Student: Which surface of the target does this binder cover? The target is a bacterial polymerase nucleotidyl transferase domain-containing protein, and the binder is a 63-residue minibinder.

Target sequence: MEPVRTKAEVIERLQAQREQLRGLGVAQLGLFGSFVRDEAGPESDVDLLVDFQLGQKSLHTLVALGDFLEDLLGRKVELLTRPGLSPYIGPHILQSTENVLATAA

Starting binder sequence: SFMERAEALLAYVESLGKAGKTDILEKLIKIYDKMIANAKDKDLRKMLRIESQLVNMVYKENQ

Predicted structure:
């Protein structure tokens, strides 16, 4: 798809695919980095923090979700999980993360 | 392949966790943080972030 350009476009595309994201094991998605700050440029990656449903976290699930999101958003995606956050840089990421999708009603 | 490499890394760091080598896991976290900060190639940075997450996950499980 055409590359997303704004925070609003990221959110709109994610929300349009809520059920498919739920089917891929997503419970929540947070946005951080340049897109959450409305500072994204033509080469900016989309930075996302994923919380998986119980029992859905795996290396294969993470990679498959990343590939899906890159196709959906038309950008490279940096996809992180809470258990995977570095103790040295993770607190900064959590502080700047905005929840933009929940797949439960 | 990339997936085979990631699976091998996971097996290795899990063995370190089981052996109580959390000091080595912490050193690996710092190395990955530095490599990610310096990576200019997007595909390399994506790979390093996936690998770093595997190390961090095992590190936290063994705290």
């Amino acid at each position: 798809m055409e590359p997303v350009r704004t925070k609003a476009e990221v959110i709109e595309r994610l929300q349009a695919q809520r059920e498919q994201l739920r089917g891929l094991g997503v419970a929540q998605l947070g946005l951080f980095g340049s897109f959450v700050r409305d500072e994204a440029g033509p080469e900016s990656d989309v930075d996302l923090l994923v919380d998986f449903q119980l029992g859905q976290k795996s290396l294969h699930t993470l990679v498959a979700l990343g590939d899906f999101l890159e196709d959906l958003l038309g950008r490279k995606v940096e996809l992180l999980t809470r258990p995977g956050l570095s103790p040295y840089i993770g607190p900064h990421i959590l502080q700047s993360t905005e929840n933009v999708l929940a797949t439960a009603a | 392949s990339f997936m085979e490499r990631a699976e091998a890394l996971l097996a290795y760091v899990e063995s370190l966790g089981k052996a109580g080598k959390t000091d080595i896991l912490e050193k690996l976290i710092k190395i990955y943080d530095k490599m990610i900060a310096n990576a200019k190639d997007k595909d390399l940075r994506k790979m390093l972030r996936i690998e770093s997450q595997l190390v961090n996950m095992v590190y936290k499980e063994n705290q």

Tutor: It covers a hydrophobic patch on a helix, a strand with charged residues around it, and the turn and loop beyond that strand. Binder helix 1 lies against target Leu59 and Val63, and helix 2 meets target Pro87 and Tyr88. Helix 3 runs from target Asp45 and Lys76, along the strand bearing Glu78, to Pro83 and Gly84. All structures and all effects on binding here are computed, not measured. Each trial is compared with the parent, meaning the best design so far.

Student: Evaluate R49K: better binder, worse binder, or equivalent?

Tutor: Worse binder, by prediction. Like the arginine, binder Lys49 lies against target Glu78 and forms a salt bridge with it. However, binder Lys42 loses contact with target Lys76, and binder Lys46 loses its salt bridge to target Asp67. The shorter side chain may change how helix 3 sits.

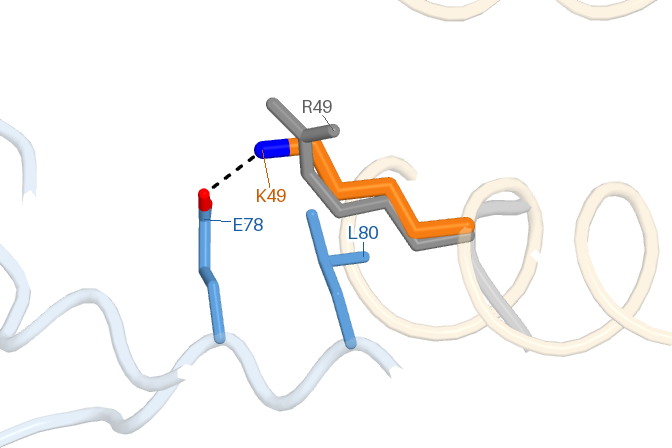
R49K beside target Glu78 and Leu80, with the old side chain in gray, the new one in orange and target residues in blue. These views use one predicted model apiece and draw its polar contacts as dashes; the description keeps to bonds found in a majority of the models.

Student: What's the likely effect of N56H?

Tutor: Likely a large loss in binding. Binder Asn56 rests against target Gly84 and Leu85, and with histidine the binder has no reliable placement. A ring may be too bulky so near the target's backbone.

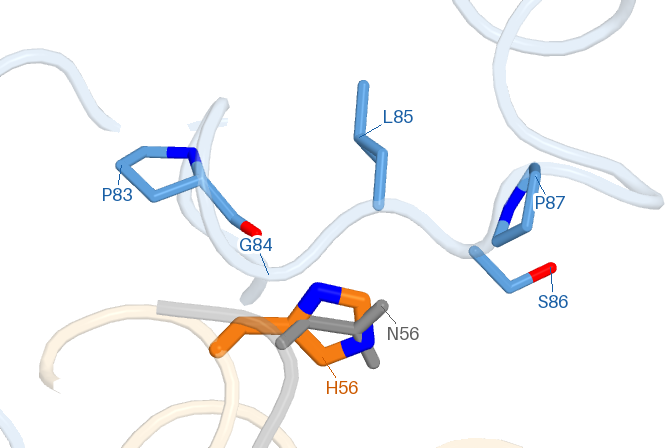
N56H with the target stretch from Pro83 to Pro87.

Student: Is the variant with E7V, I29T and N56R an improvement or a regression over the parent?

Tutor: A large predicted regression. In the parent, binder Glu7 hydrogen-bonds to target His60, binder Ile29 covers target Pro87 and Tyr88, and binder Asn56 meets target Gly84 and Leu85. The variant gives no trustworthy complex, and the three effects cannot be separated.

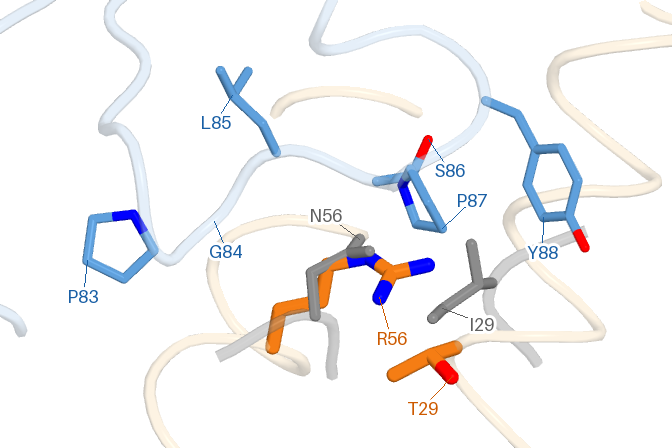
N56R and I29T with the target stretch from Pro83 to Tyr88.

Student: Evaluate M35L, A39T and V58I together: better, worse, or equivalent?

Tutor: A better predicted binder, and it becomes the parent. These binder positions lie in helix 2, a loop and helix 3, respectively. None keeps a steady hold on the target before or after, so contacts don't explain the gain. The binder's own fold may benefit, but no single mutation can take the credit.

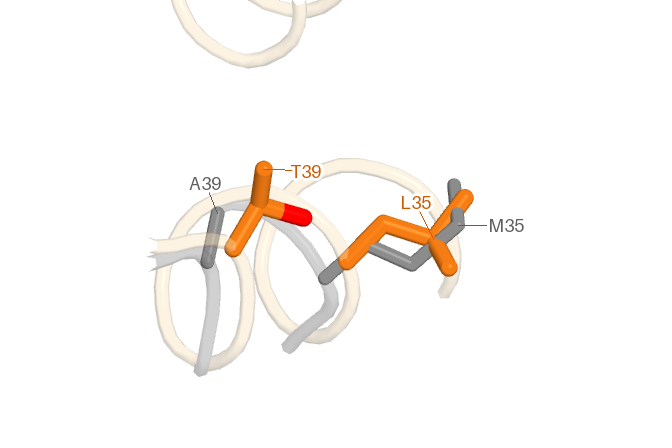
M35L and A39T, with no target residue close enough to be drawn.

Student: What's the likely effect of Q53F?

Tutor: Likely a large loss in binding. Binder Gln53, in helix 3, hydrogen-bonds to the backbone of target Leu79 and Thr81 and to the Thr81 side chain, while nestling against target Leu80 and Gly84. A phenylalanine side chain cannot make those bonds, which probably explains why the variant finds no convincing position.

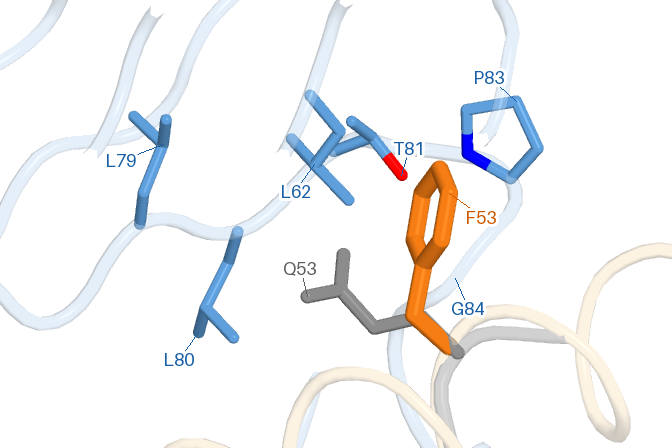
Q53F laid onto the parent's pose, with target Leu62, Leu79, Leu80, Thr81, Pro83 and Gly84.

Student: On this parent, is R49K an improvement or a regression?

Tutor: A predicted regression again. The salt bridge to target Glu78 survives, but binder Lys42 again parts from target Lys76, and binder Lys46 from target Asp67. Conserving a charge does not guarantee that neighboring contacts are conserved.

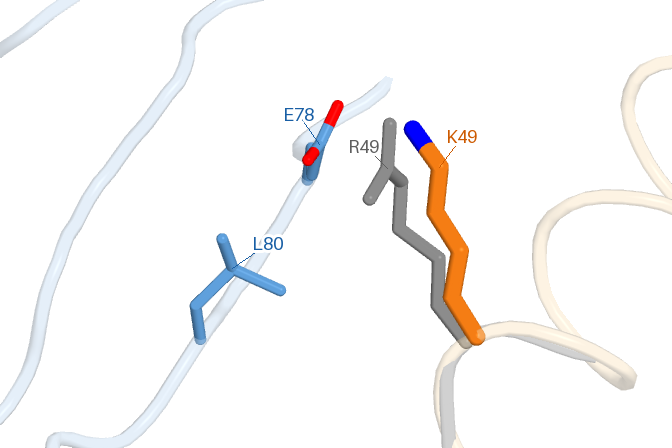
R49K with target Glu78 and Leu80.

Student: Evaluate E7V, E26Y and K42H together: better, worse, or equivalent?

Tutor: A far worse predicted binder. Binder position 7 only grazes the target either way. Binder Tyr26 keeps the glutamate's hydrogen bond to target Tyr88 and adds packing. Binder His42 stays against target Lys76 but trades target Glu43 and Asp45 for a hydrogen bond to target Glu70.

Elsewhere, binder Asn56 gains contact with target Ser86, binder Ile29 leaves target Tyr88, and binder Asp43 loses its salt bridge to target Lys76. The losses may outweigh the gains, though the responsible mutation is unclear.

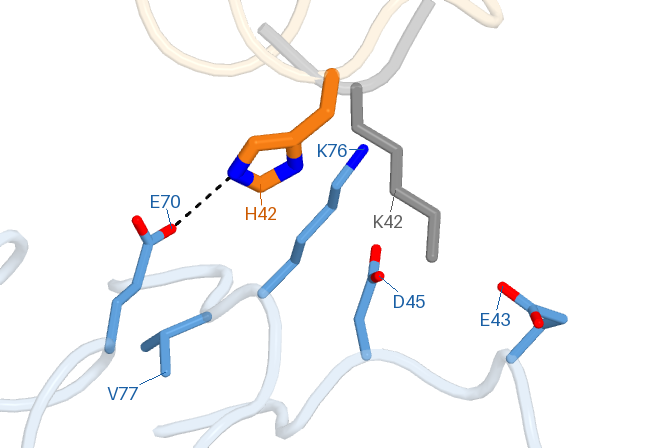
K42H with target Glu43, Asp45, Glu70, Lys76 and Val77.

Student: What's the likely effect of I29Q, K42R and N56Q together?

Tutor: Likely a large loss in binding, with no dependable complex to inspect. The mutations alter binder residues that face target Pro87 and Tyr88, the charged area around target Asp45, and target Gly84. Every variant replacing binder Asn56 has fared badly, which suggests a tight fit there, although only N56H isolates that position.

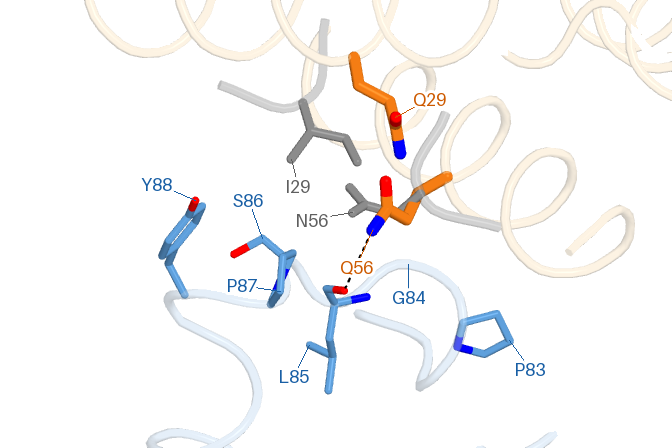
N56Q and I29Q with the target stretch from Pro83 to Tyr88.

Student: Is R49Q an improvement or a regression over the parent?

Tutor: A predicted improvement, and it is carried forward. Binder Gln49 replaces the salt bridge to target Glu78 with a hydrogen bond. A neutral polar group may suit this spot because binder Arg45 and Lys46 already put positive charge one helical turn away.

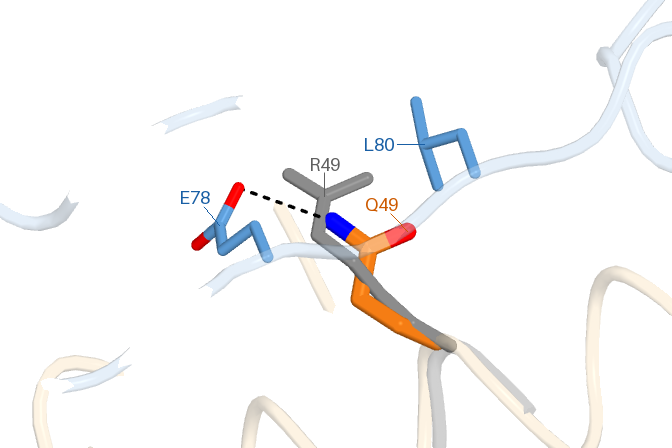
R49Q with target Glu78 and Leu80.

Student: Evaluate Q49A: better, worse, or equivalent?

Tutor: A worse predicted binder. Binder Ala49 makes no lasting contact with the target, and binder Arg45 also loses its salt bridge to target Glu78. Removing the charge is apparently not enough, and some polar character seems useful beside that carboxylate.

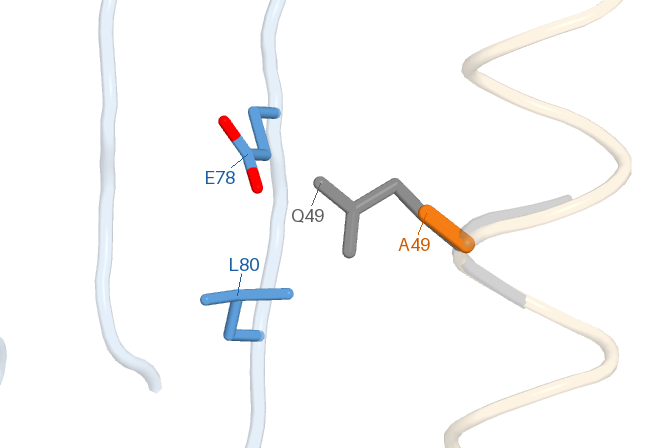
Q49A with target Glu78 and Leu80.

Student: What's the likely effect of M57W?

Tutor: Likely a large gain in binding, and this variant becomes the parent. Binder Met57, in helix 3, reaches only target Pro83, through packing and a hydrogen bond between backbones. Tryptophan gives up that bond but spreads across target Lys57, Ser58, Leu59, Leu62 and Pro83, and hydrogen-bonds to target Thr81. Binder Ile50 also gains contact with target Leu62.

The broad indole ring seems to fill the space between the target's hydrophobic helix and its Pro83 turn. That apparently outweighs losing the salt bridge from binder Arg45 to target Glu78 and the contact of binder Asn56 with target Leu85.

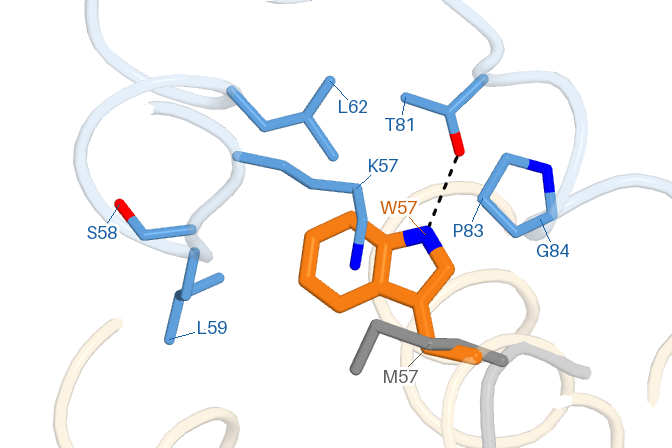
M57W with target Lys57, Ser58, Leu59, Leu62, Thr81, Pro83 and Gly84.

Student: Is the variant with L35K, W57M and Y59W an improvement or a regression?

Tutor: A predicted regression. Binder Lys35 has no steady partner on the target, binder Trp59 leans on target Pro87 where tyrosine only brushed it, and binder Met57 falls back to target Pro83 alone. Binder Arg45 and Asn56 gain contacts, but binder Met3, Ile50 and Leu54 lose theirs with target Val63, Leu62 and Leu59, respectively. Given the previous trial, removing binder Trp57 is the probable cause; the other mutations are not tested alone.

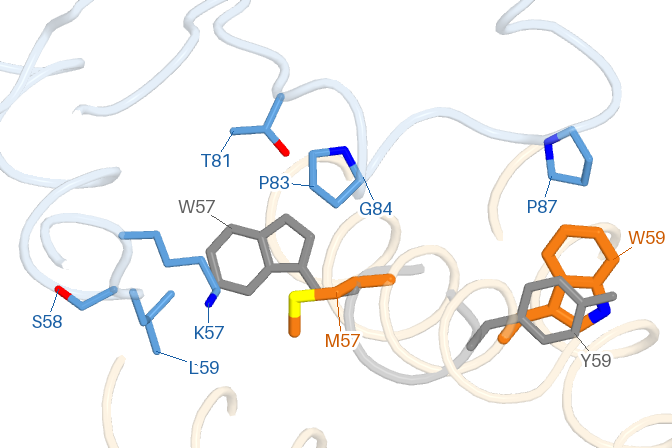
W57M and Y59W with target residues including Lys57, Leu59, Thr81, Pro83 and Pro87.

Student: Evaluate A6V: better, worse, or equivalent?

Tutor: Worse binder, as modelled. Either side chain touches target Leu59 from helix 1, but with valine, binder Met3 leaves target Val63 and binder Ile50 leaves target Leu62. The branched side chain may act as a wedge, holding its neighbors off the hydrophobic patch.

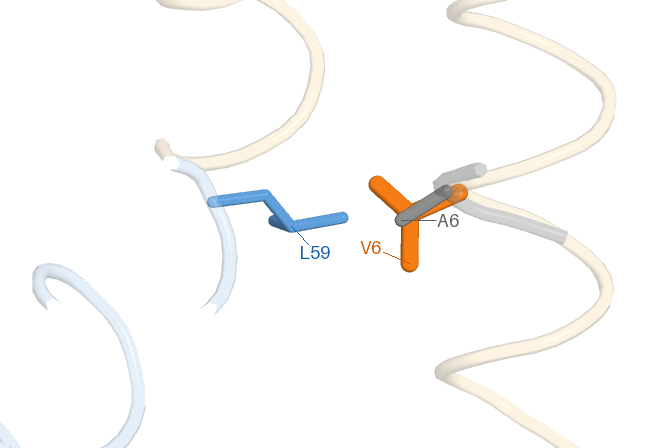
A6V with target Leu59.

Student: What's the likely effect of K60S?

Tutor: Likely no real change, so the parent stays. Binder Lys60, near the end of helix 3, hydrogen-bonds to the backbone of target Pro83 and Leu85, whereas serine scarcely reaches Pro83. Binder Asn56 regains target Leu85, and binder Ile50 loses target Leu62. The lysine's bonds may be worth little because water can replace them.

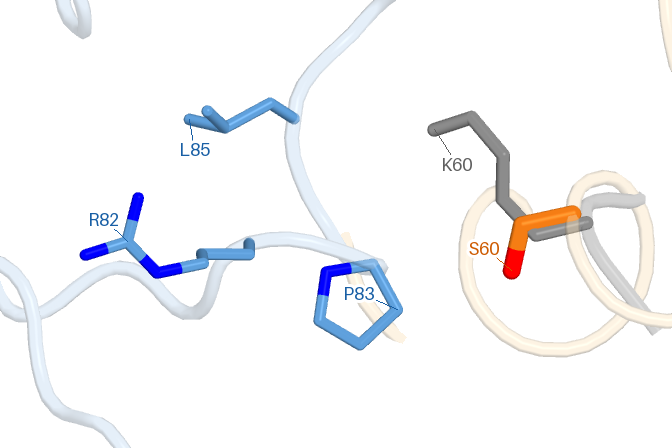
K60S with target Arg82, Pro83 and Leu85.

Student: Is I50W an improvement or a regression?

Tutor: A large predicted regression. Binder Ile50, in helix 3, sits on target Leu62, while tryptophan meets target Leu59 and Val63 instead. Binder Glu61 gains a salt bridge to target Lys57, but binder Lys46 loses its bridge to target Asp67, and binder Lys42 and Gln49 stop packing against target Lys76 and Glu78. The ring probably lacks room and displaces the helix.

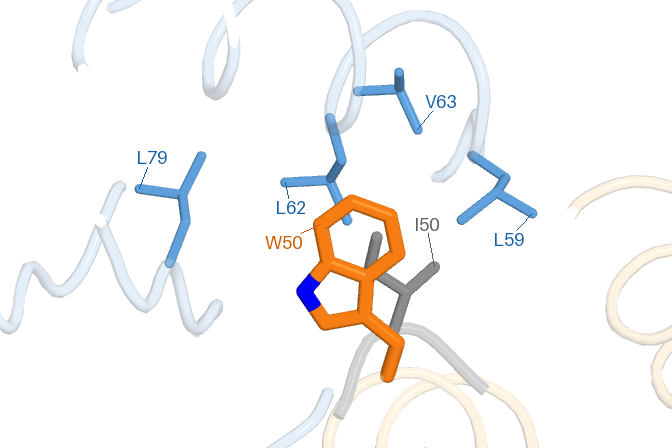
I50W with target Leu59, Leu62, Val63 and Leu79.

Student: Evaluate K42L, Q53Y and W57F together: better, worse, or equivalent?

Tutor: A far worse predicted binder, with no credible placement on the target. The mutations remove the charge that pairs with target Asp45, the amide that bonds to the target's strand, and the indole that reaches target Thr81. The Q53F result suggests that an aromatic at binder position 53 could be enough, but this trial cannot show that.

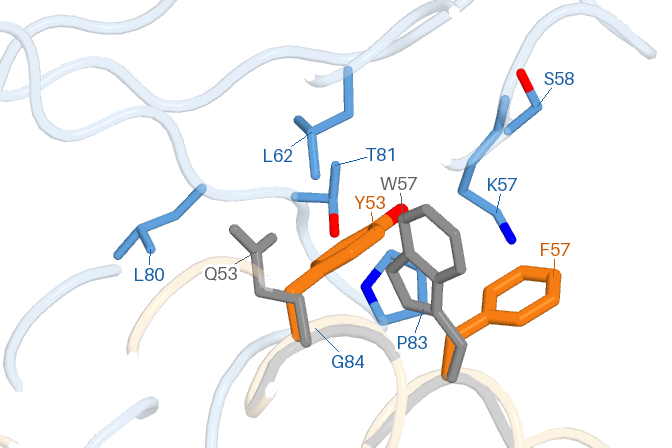
W57F and Q53Y laid onto the parent's pose, with target residues including Lys57, Leu62, Leu80, Thr81 and Pro83.

Student: What's the likely effect of K42H alone?

Tutor: Likely no real change, and the parent keeps its lysine. At the start of helix 3, binder His42 loses target Glu43 and swaps the salt bridge with target Asp45 for a hydrogen bond, while staying against target Lys76. Binder Arg45 regains its bridge to target Glu78, which may compensate. The earlier large loss with E7V and E26Y is therefore hard to blame on histidine alone, though the parent differs.

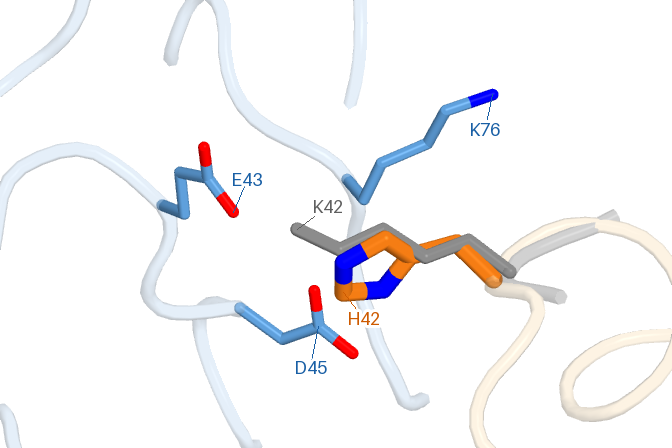
K42H with target Glu43, Asp45 and Lys76.

Student: Is D33I an improvement or a regression?

Tutor: Neither; it is predicted to perform on par and is not kept. Binder Asp33, in helix 2, hydrogen-bonds to target Ser86 and touches target Ile89. Isoleucine instead lies against target Ser86 and Tyr88, while binder Ile29 loses target Pro87. The new packing seems to roughly repay what is lost.

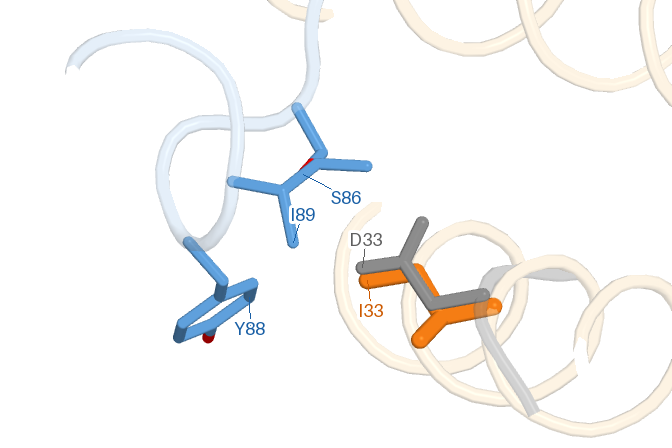
D33I with target Ser86, Tyr88 and Ile89.

Student: Evaluate Q49S: better, worse, or equivalent?

Tutor: Equivalent, by prediction, so glutamine stays. Binder Gln49 touches and hydrogen-bonds to target Glu78, whereas serine only skims target Glu78 and Leu80. The contacts don't explain why serine holds up when alanine, on an earlier parent, does not. Being polar and uncharged may matter more than the particular bond.

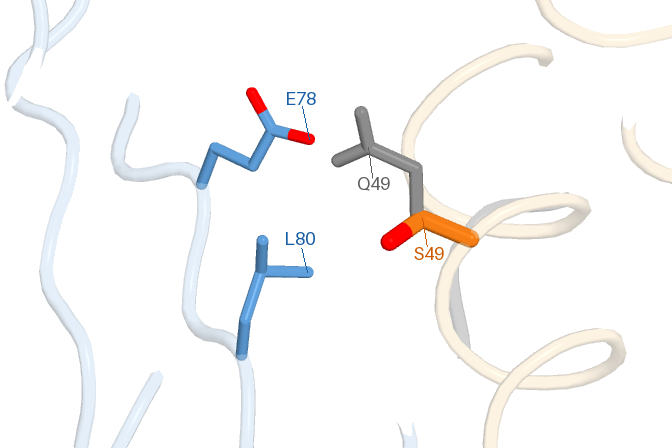
Q49S with target Glu78 and Leu80.

Student: Which design is best overall?

Tutor: The one from the M57W trial, which carries M35L, A39T, R49Q, M57W and V58I. It is predicted to bind far better than the starting design, and its interface is modelled with confidence.

Final binder sequence: SFMERAEALLAYVESLGKAGKTDILEKLIKIYDKLIANTKDKDLRKMLQIESQLVNWIYKENQ

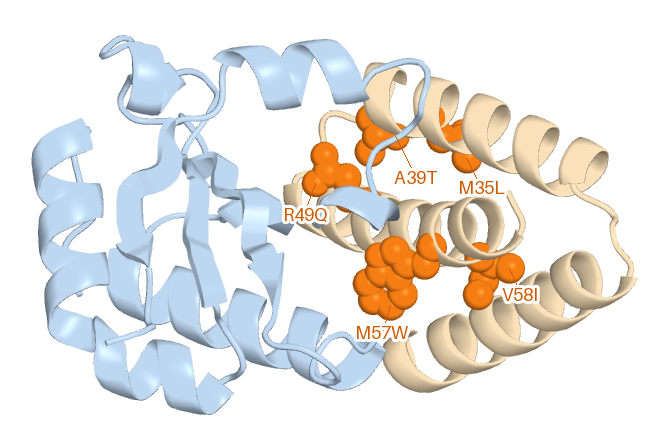
The whole final complex, with the target in pale blue, the binder in pale orange and side chains that differ from the start as orange spheres.

Student: What does this target want from a binder?

Tutor: The predictions favor an interface carried by binder helix 3. On that helix they favor tryptophan at 57 to span target Leu59, Leu62 and Pro83, glutamine at 53 to bond with the target's backbone, and a compact asparagine at 56 against target Gly84. Binder position 49 does best with a neutral polar residue, glutamine or serine, beside target Glu78.

Around that core, binder Met3, Ala6, Ile50 and Leu54 cover the hydrophobic patch, binder Ile29 meets target Pro87 and Tyr88, and binder Asp43 and Lys46 supply salt bridges. M35L, A39T and V58I are favored as a group. The binder has some freedom at 33, 42 and 60, which accept isoleucine, histidine and serine, respectively.

The predictions argue against an aromatic at binder position 53, larger residues at 56, extra bulk at 6 or 50, and a positive charge or alanine at 49. Added size appears to pay only where the target has room for it.